Mutating a nanobody against a Snodgrassella DUF3168 protein

The target was a DUF3168 domain-containing protein from Snodgrassella.

Target sequence, possibly a single domain of the protein: MEEVAIFYSLIKDLCGGRVYPDIIPVQNKATDPAMWPAIRYLVVSGQVEQTNCYQAFNPRIQIDIYANTPQERMQCVQQVMDTLQDSKEEIDCVLKTAPFSAYDIDRQKYQATFDYMIF

Starting nanobody, numbered sequentially along the chain: QVQLQESGGGLVQAGGSLRLSCAASGRTDKVKAMGWFRQAPGKEREFVATVDLRYGDTVYADFVKGRFTLSRDNAKNMVYLQMNSLKPEDTAVYYCGAGRYPGGRSDPNAIAYWGQGTQVTVSS

All structures and binding changes described here were predicted by computation, and none was observed in an experiment.

The first candidate, D57S, scored below the starting design. Asp57, in the binder's CDR2, had formed hydrogen bonds with the target's Gln79 and the backbone of its Gly16, linking a helix to a loop. Serine is shorter and uncharged, so it may have struggled to span these partners, although the complex was modelled too uncertainly to tell. The starting design remained the incumbent, the best design so far and the basis for the next mutation.

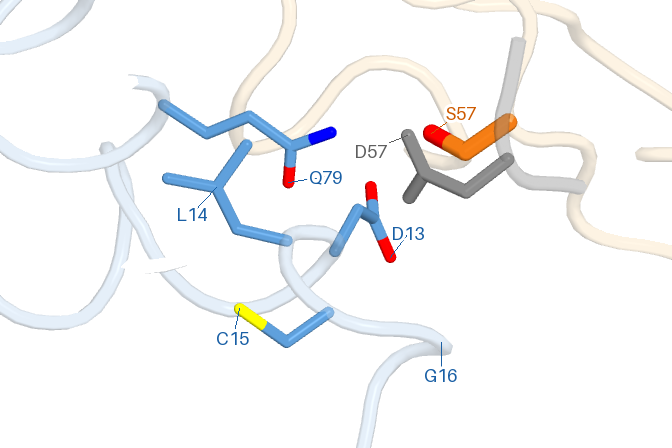
D57S near the target's Gly16 and Gln79, with the old side chain in gray, the new one in orange and target residues in blue. Only one of the repeated predictions is pictured each time, with dashes for its possible hydrogen bonds; a bond that most other predictions lack is treated as absent in the text.

Y101I was predicted to improve binding greatly. Tyr101, in CDR3, had rested against the target's Ser87 and Glu90. Isoleucine kept both contacts and also reached Leu10, a helix residue whose hydrocarbon side chain is a natural partner for a branched aliphatic one. The neighboring binder residues adjusted: Arg100 gained a salt bridge with Glu90 and a hydrogen bond to the backbone of Asp86, while Pro102 eased away from Leu14 and Thr83. The gain probably reflected both the nonpolar fit and this resettling of the loop. The candidate became the incumbent.

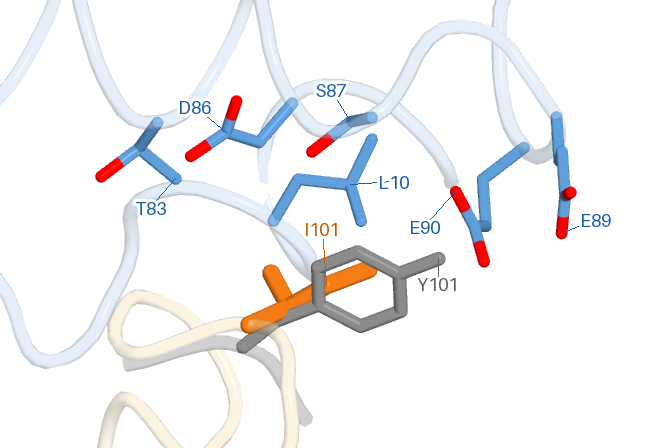
Y101I with the target's Leu10, Asp86, Ser87 and Glu90.

With Y55N, the modelled interface deteriorated sharply. The binder's Tyr55, in CDR2, had lain along Gln75, Gln78 and Gln79 of a target helix while hydrogen bonding to Asp82. Tyrosine suits such a surface because its ring can cover the glutamine side chains while its hydroxyl meets a carboxylate. Asparagine has neither the breadth nor the reach, a likely reason why no reliable binding arrangement emerged. Tyr55 was kept.

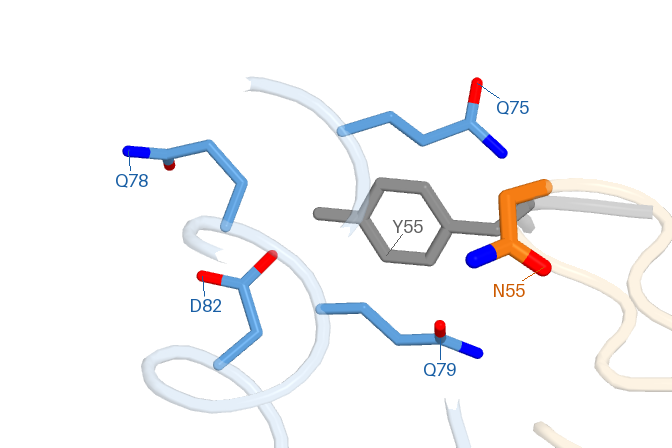
Y55N, overlaid on the earlier design's pose, beside the target's Gln75, Gln78, Gln79 and Asp82.

D57M scored far below the incumbent and left the binder's placement uncertain. In the incumbent, Asp57 hydrogen bonded to the target's Gln79 and to the backbone at both Cys15 and Gly16. Methionine is longer and a poor hydrogen-bonding partner, so it would presumably have left these polar groups unsatisfied.

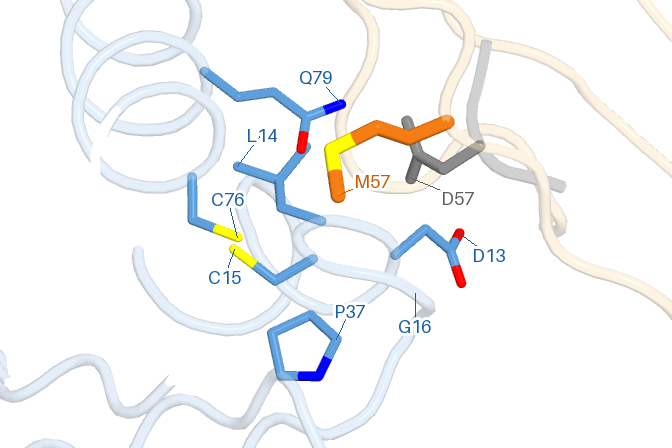
D57M near the target's Cys15, Gly16 and Gln79.

The next candidate, G103S, was predicted to destabilize the complex severely. Gly103 in CDR3 had made backbone-to-backbone hydrogen bonds with the target's Lys12 and Asp13. Such bonds require the main chains to approach closely, which glycine permits by lacking a side chain and adopting unusual backbone angles. Even serine may have been too much, though without a trustworthy model this remained an inference.

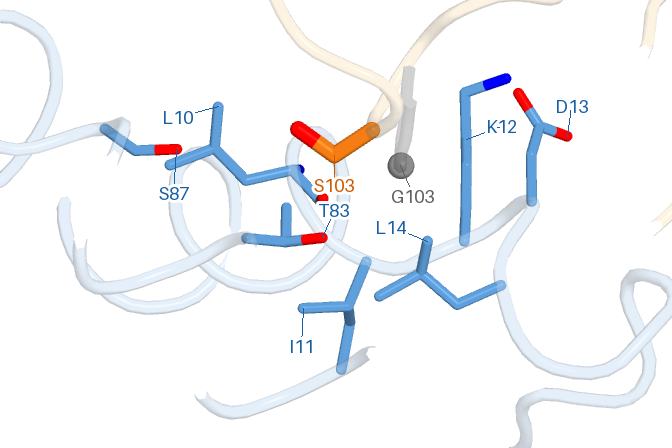
G103S, superimposed on the earlier design's pose, with the target's Lys12, Asp13 and Leu14.

V59K was predicted to impair binding. The binder's Val59, in CDR2, had nestled against Asp13 and Gly16 in the target loop. Lysine stayed in contact with Asp13 and added a salt bridge to it, but no longer touched Gly16, and the binder's Asp57 lost its hydrogen bond to the Gly16 backbone. A new charge pair was apparently not worth the loss of a close fit, and the incumbent stood.

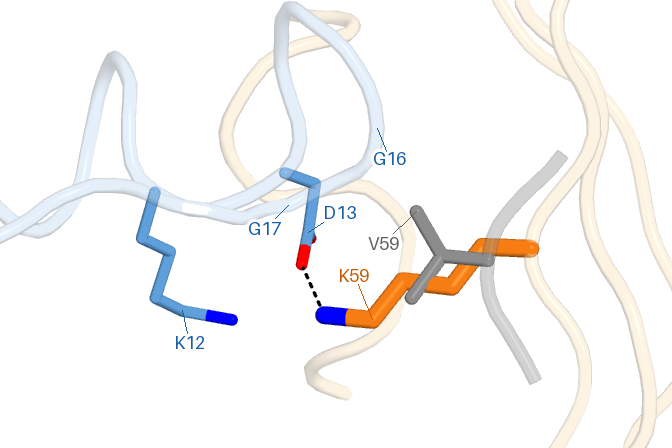
V59K beside the target's Asp13 and Gly16.

G103E caused a steep deterioration of the modelled interface, and the binder could not be placed with confidence. Glutamate put a long side chain where the binder's glycine had bonded to the backbone of the target's Lys12 and Asp13. Its negative charge near Asp13 may have hurt, but neutral serine had also fared badly, so the loss of glycine was the simpler explanation.

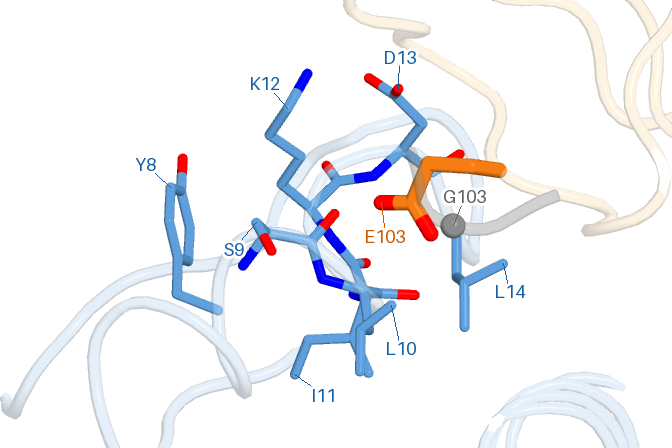
G103E, laid over the earlier design's pose, near the target's Leu10, Lys12 and Asp13.

S106K likewise scored far below the incumbent. Ser106 in CDR3 had hydrogen bonded to the target's Lys12 and Asp13, with its backbone also engaging Asp13. A small hydroxyl can serve as both donor and acceptor at short range. Lysine would probably overshoot these partners and bring a positive charge close to Lys12, though no dependable model was available to show it.

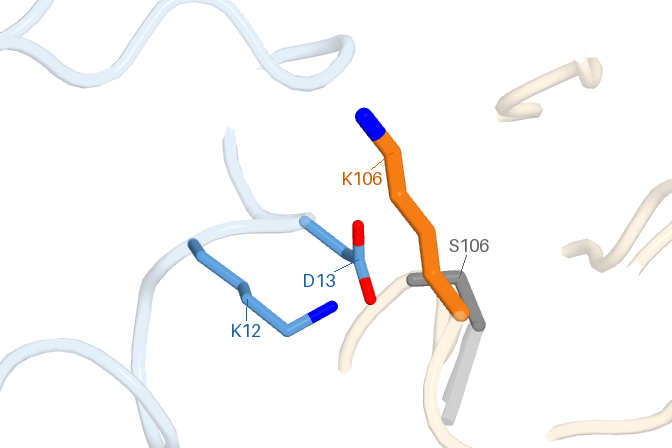
S106K, placed on the earlier design's pose, next to the target's Lys12 and Asp13.

The combination K32R/D57G/R100F/G103W was predicted to impair binding heavily and gave no credible complex. In the incumbent, Lys32 in CDR1 formed a salt bridge with the target's Asp86, while Arg100 bonded to that residue's backbone and paired with Glu89 and Glu90. Arginine preserved the charge at 32, but phenylalanine removed it at 100, and glycine removed the polar side chain at 57. Tryptophan at 103 was a strong suspect given the earlier results there, although the mutations could not be judged separately.

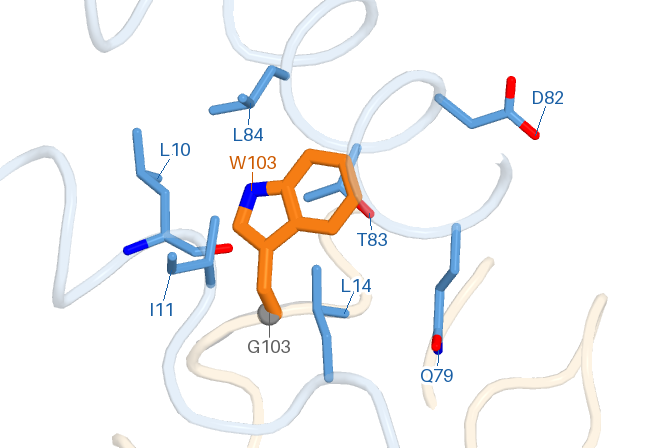
The G103W mutation, overlaid on the earlier design's pose, among the target's Leu10, Ile11, Leu14 and Thr83.

Under K32H/D57R/V59T/P102M, the modelled interface again deteriorated badly, leaving the binding geometry unresolved. Histidine, usually neutral, was a doubtful substitute for the binder's Lys32 opposite the target's Asp86. Arginine reversed the charge and added bulk at 57, and threonine made position 59 more polar beside Asp13 and Gly16. Methionine replaced a loop-stiffening proline that had only grazed the target's Asp13, Leu14 and Thr83. Any of these could have contributed.

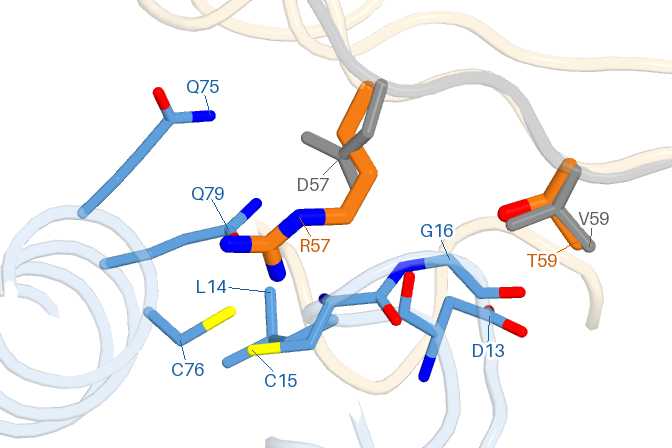
D57R and V59T, superimposed on the earlier design's pose, near the target's Asp13, Cys15, Gly16 and Gln79.

D57N was predicted to destabilize the complex strongly. Asparagine is nearly the same size as aspartate, but it is neutral and exchanges an oxygen acceptor for an amide donor. That may have spoiled the binder's hydrogen bonds to the target's Gln79 and to the backbone of Cys15 and Gly16. The model was too uncertain to confirm this, but similar shape alone had evidently not been enough.

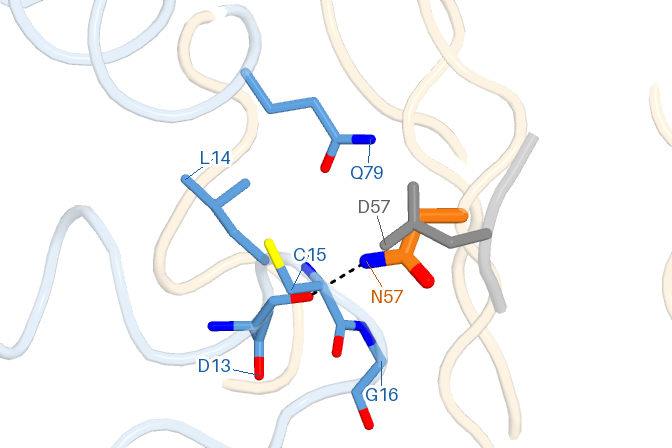
D57N with the target's Cys15, Gly16 and Gln79.

P102V/G103L/G104D/S106N scored far below the incumbent, with no convincing placement on the target. The binder's Pro102 and Gly104 had made only glancing contacts, the latter with the target's Ser9, Leu10 and Asp13, whereas Gly103 and Ser106 had hydrogen bonded to Lys12 and Asp13. Leucine may have crowded that close approach, and aspartate at 104 may have repelled Asp13. With so much of CDR3 altered, no single cause could be assigned.

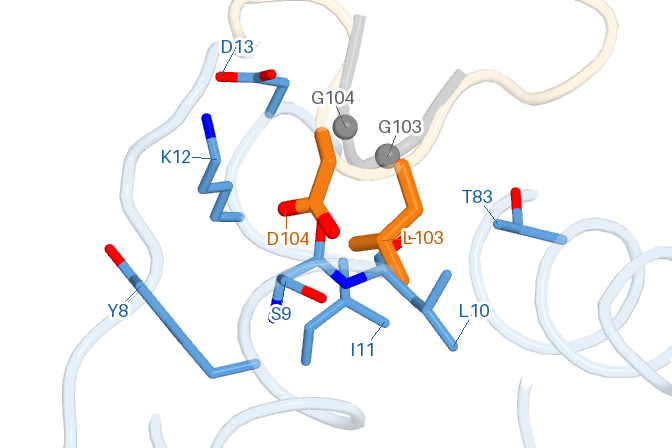
G103L and G104D, laid over the earlier design's pose, beside the target's Ser9, Leu10, Lys12 and Asp13.

R54K/T58P/R100K/I101Y was predicted to impair binding. Lysine at CDR2 position 54 preserved arginine's salt bridge with the target's Asp82, while proline at 58 gave up a faint contact with Gly16. Lys100 held none of Arg100's contacts with Asp86, Glu89 and Glu90, and the restored Tyr101 touched Ser87 and Glu90 but missed Leu10. Elsewhere in CDR3, Pro102 returned to Leu14 and Thr83, and Gly104 gained a backbone hydrogen bond with Ser9, but Gly103 lost its bonds to Lys12 and Asp13. Undoing Y101I plausibly explained part of the decline, and none of these mutations was carried forward.

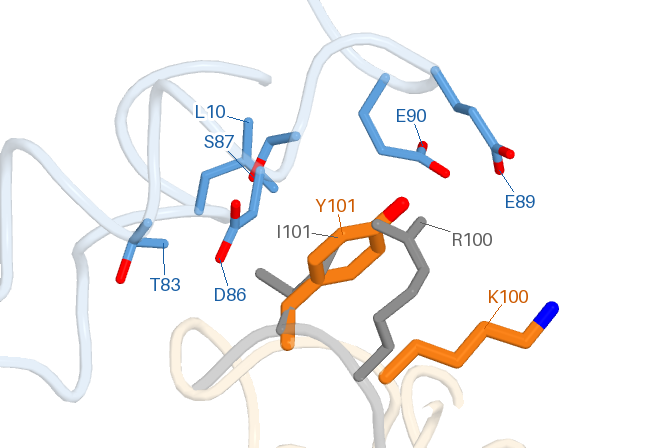
I101Y and R100K with the target's Leu10, Asp86, Ser87, Glu89 and Glu90.

G104R was predicted to stabilize the complex. The binder's Gly104 had merely brushed the target's Ser9, Leu10 and Asp13. Arginine lay against Ser9 and Leu10 and hydrogen bonded to Ser9, a pattern suited to its hydrocarbon stem and polar tip. These additions apparently outweighed the loss of Arg100's bonds to the target's Glu90 and Asp86 backbone. Unlike the glycine next to it, Gly104 had room for a side chain, and this candidate became the incumbent.

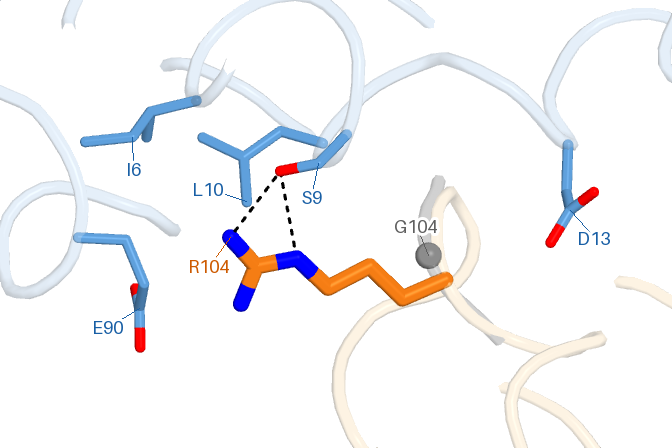
G104R against the target's Ile6, Ser9, Leu10 and Asp13.

With R54D/Y55S/D57H/R104Y, the modelled interface deteriorated drastically and no reliable complex emerged. Aspartate at binder position 54 set a negative charge opposite the target's Asp82, where there had been a salt bridge. Serine removed the ring that had covered Gln78 and Gln79, histidine put a bulkier group beside Cys15 and Gly16, and tyrosine replaced the arginine lying along Ser9 and Leu10. Several contacts were put at risk together, so their individual costs were unknown.

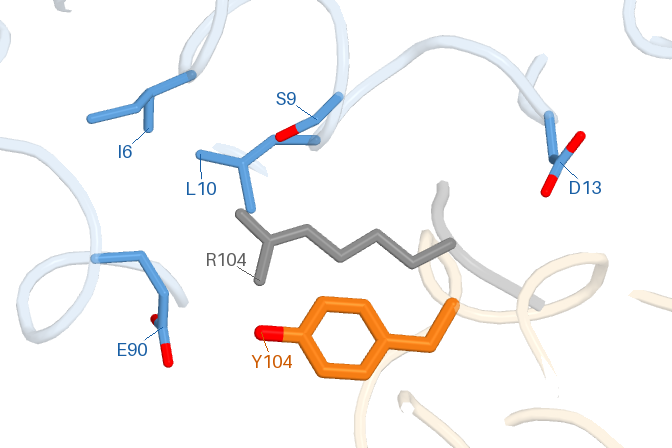
The R104Y mutation, placed on the earlier design's pose, near the target's Ser9, Leu10 and Glu90.

R54K/D57S/G99A/R105S scored above the incumbent and replaced it. The binder's Lys54 maintained the salt bridge with the target's Asp82. Ser57 gave up aspartate's bonds to the loop backbone but still hydrogen bonded to Gln79 and sat against Cys15. In CDR3, Ser105 retained a backbone hydrogen bond to Asp13 while shedding arginine's other contacts with it, and Pro102 settled against Leu14 and Thr83. Position 99 had no lasting contact with the target as either glycine or alanine. The contacts did not clearly explain the gain, and no one mutation could be credited. D57S alone had scored below the starting design, so its effect seemed to depend on the surrounding sequence.

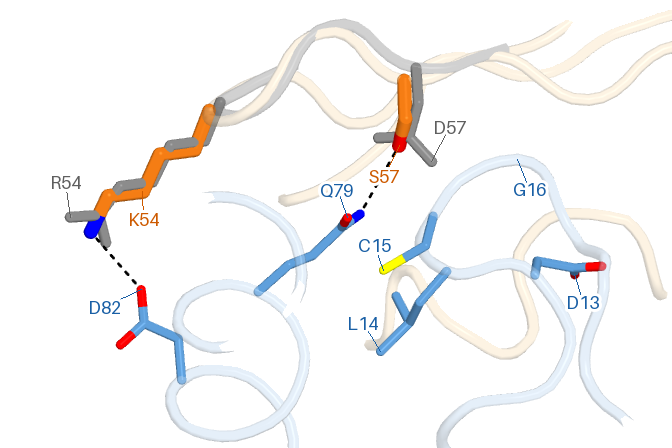
D57S and R54K with the target's Cys15, Gly16, Gln79 and Asp82.

That candidate was the best overall, differing from the start by R54K/D57S/G99A/Y101I/G104R/R105S. It scored far above the starting design, and its interface was modelled with confidence.

Final nanobody: QVQLQESGGGLVQAGGSLRLSCAASGRTDKVKAMGWFRQAPGKEREFVATVDLKYGSTVYADFVKGRFTLSRDNAKNMVYLQMNSLKPEDTAVYYCGAARIPGRSSDPNAIAYWGQGTQVTVSS

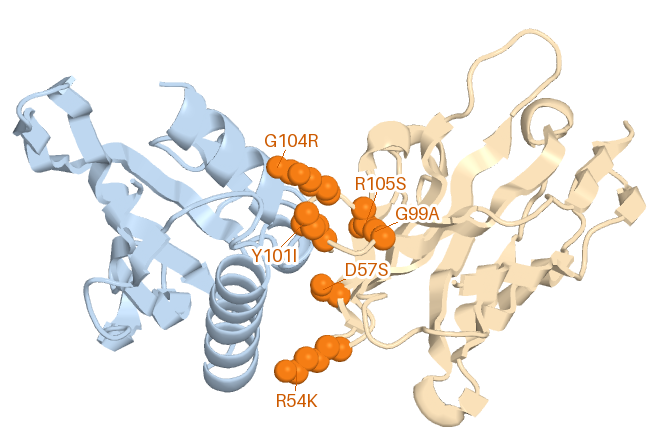
The whole final complex, with the target in pale blue, the binder in pale orange and the side chains that differ from the start as orange spheres.

Taken together, the predictions favored a binder that held the target's loop from Lys12 to Gly16 along with the helices beside it. In CDR2, that meant a positive residue at 54 facing the target's Asp82, tyrosine at 55 covering Gln78 and Gln79 and bonding to Asp82, and compact valine at 59 against Asp13 and Gly16. The target's Gln79 took hydrogen bonds from the binder's Asp52, which was never varied, and from a short polar residue at 57, either aspartate or, in the final context, serine.

In CDR3, the predictions favored glycine at 103 and serine at 106 for close hydrogen bonding around the target's Asp13, supported by the backbone of 105, with Pro102 resting on Leu14 and Thr83. The clearest gains came at the target's Leu10, reached by branched, nonpolar Ile101 and by long Arg104, which also bonded to Ser9 and, in the final design, formed a salt bridge with Glu90. The predictions argued against any side chain at 103, a small residue in place of Tyr55, methionine or asparagine at 57, and lysine at 59 or 106, where an added charge appeared to be worth less than a snug fit.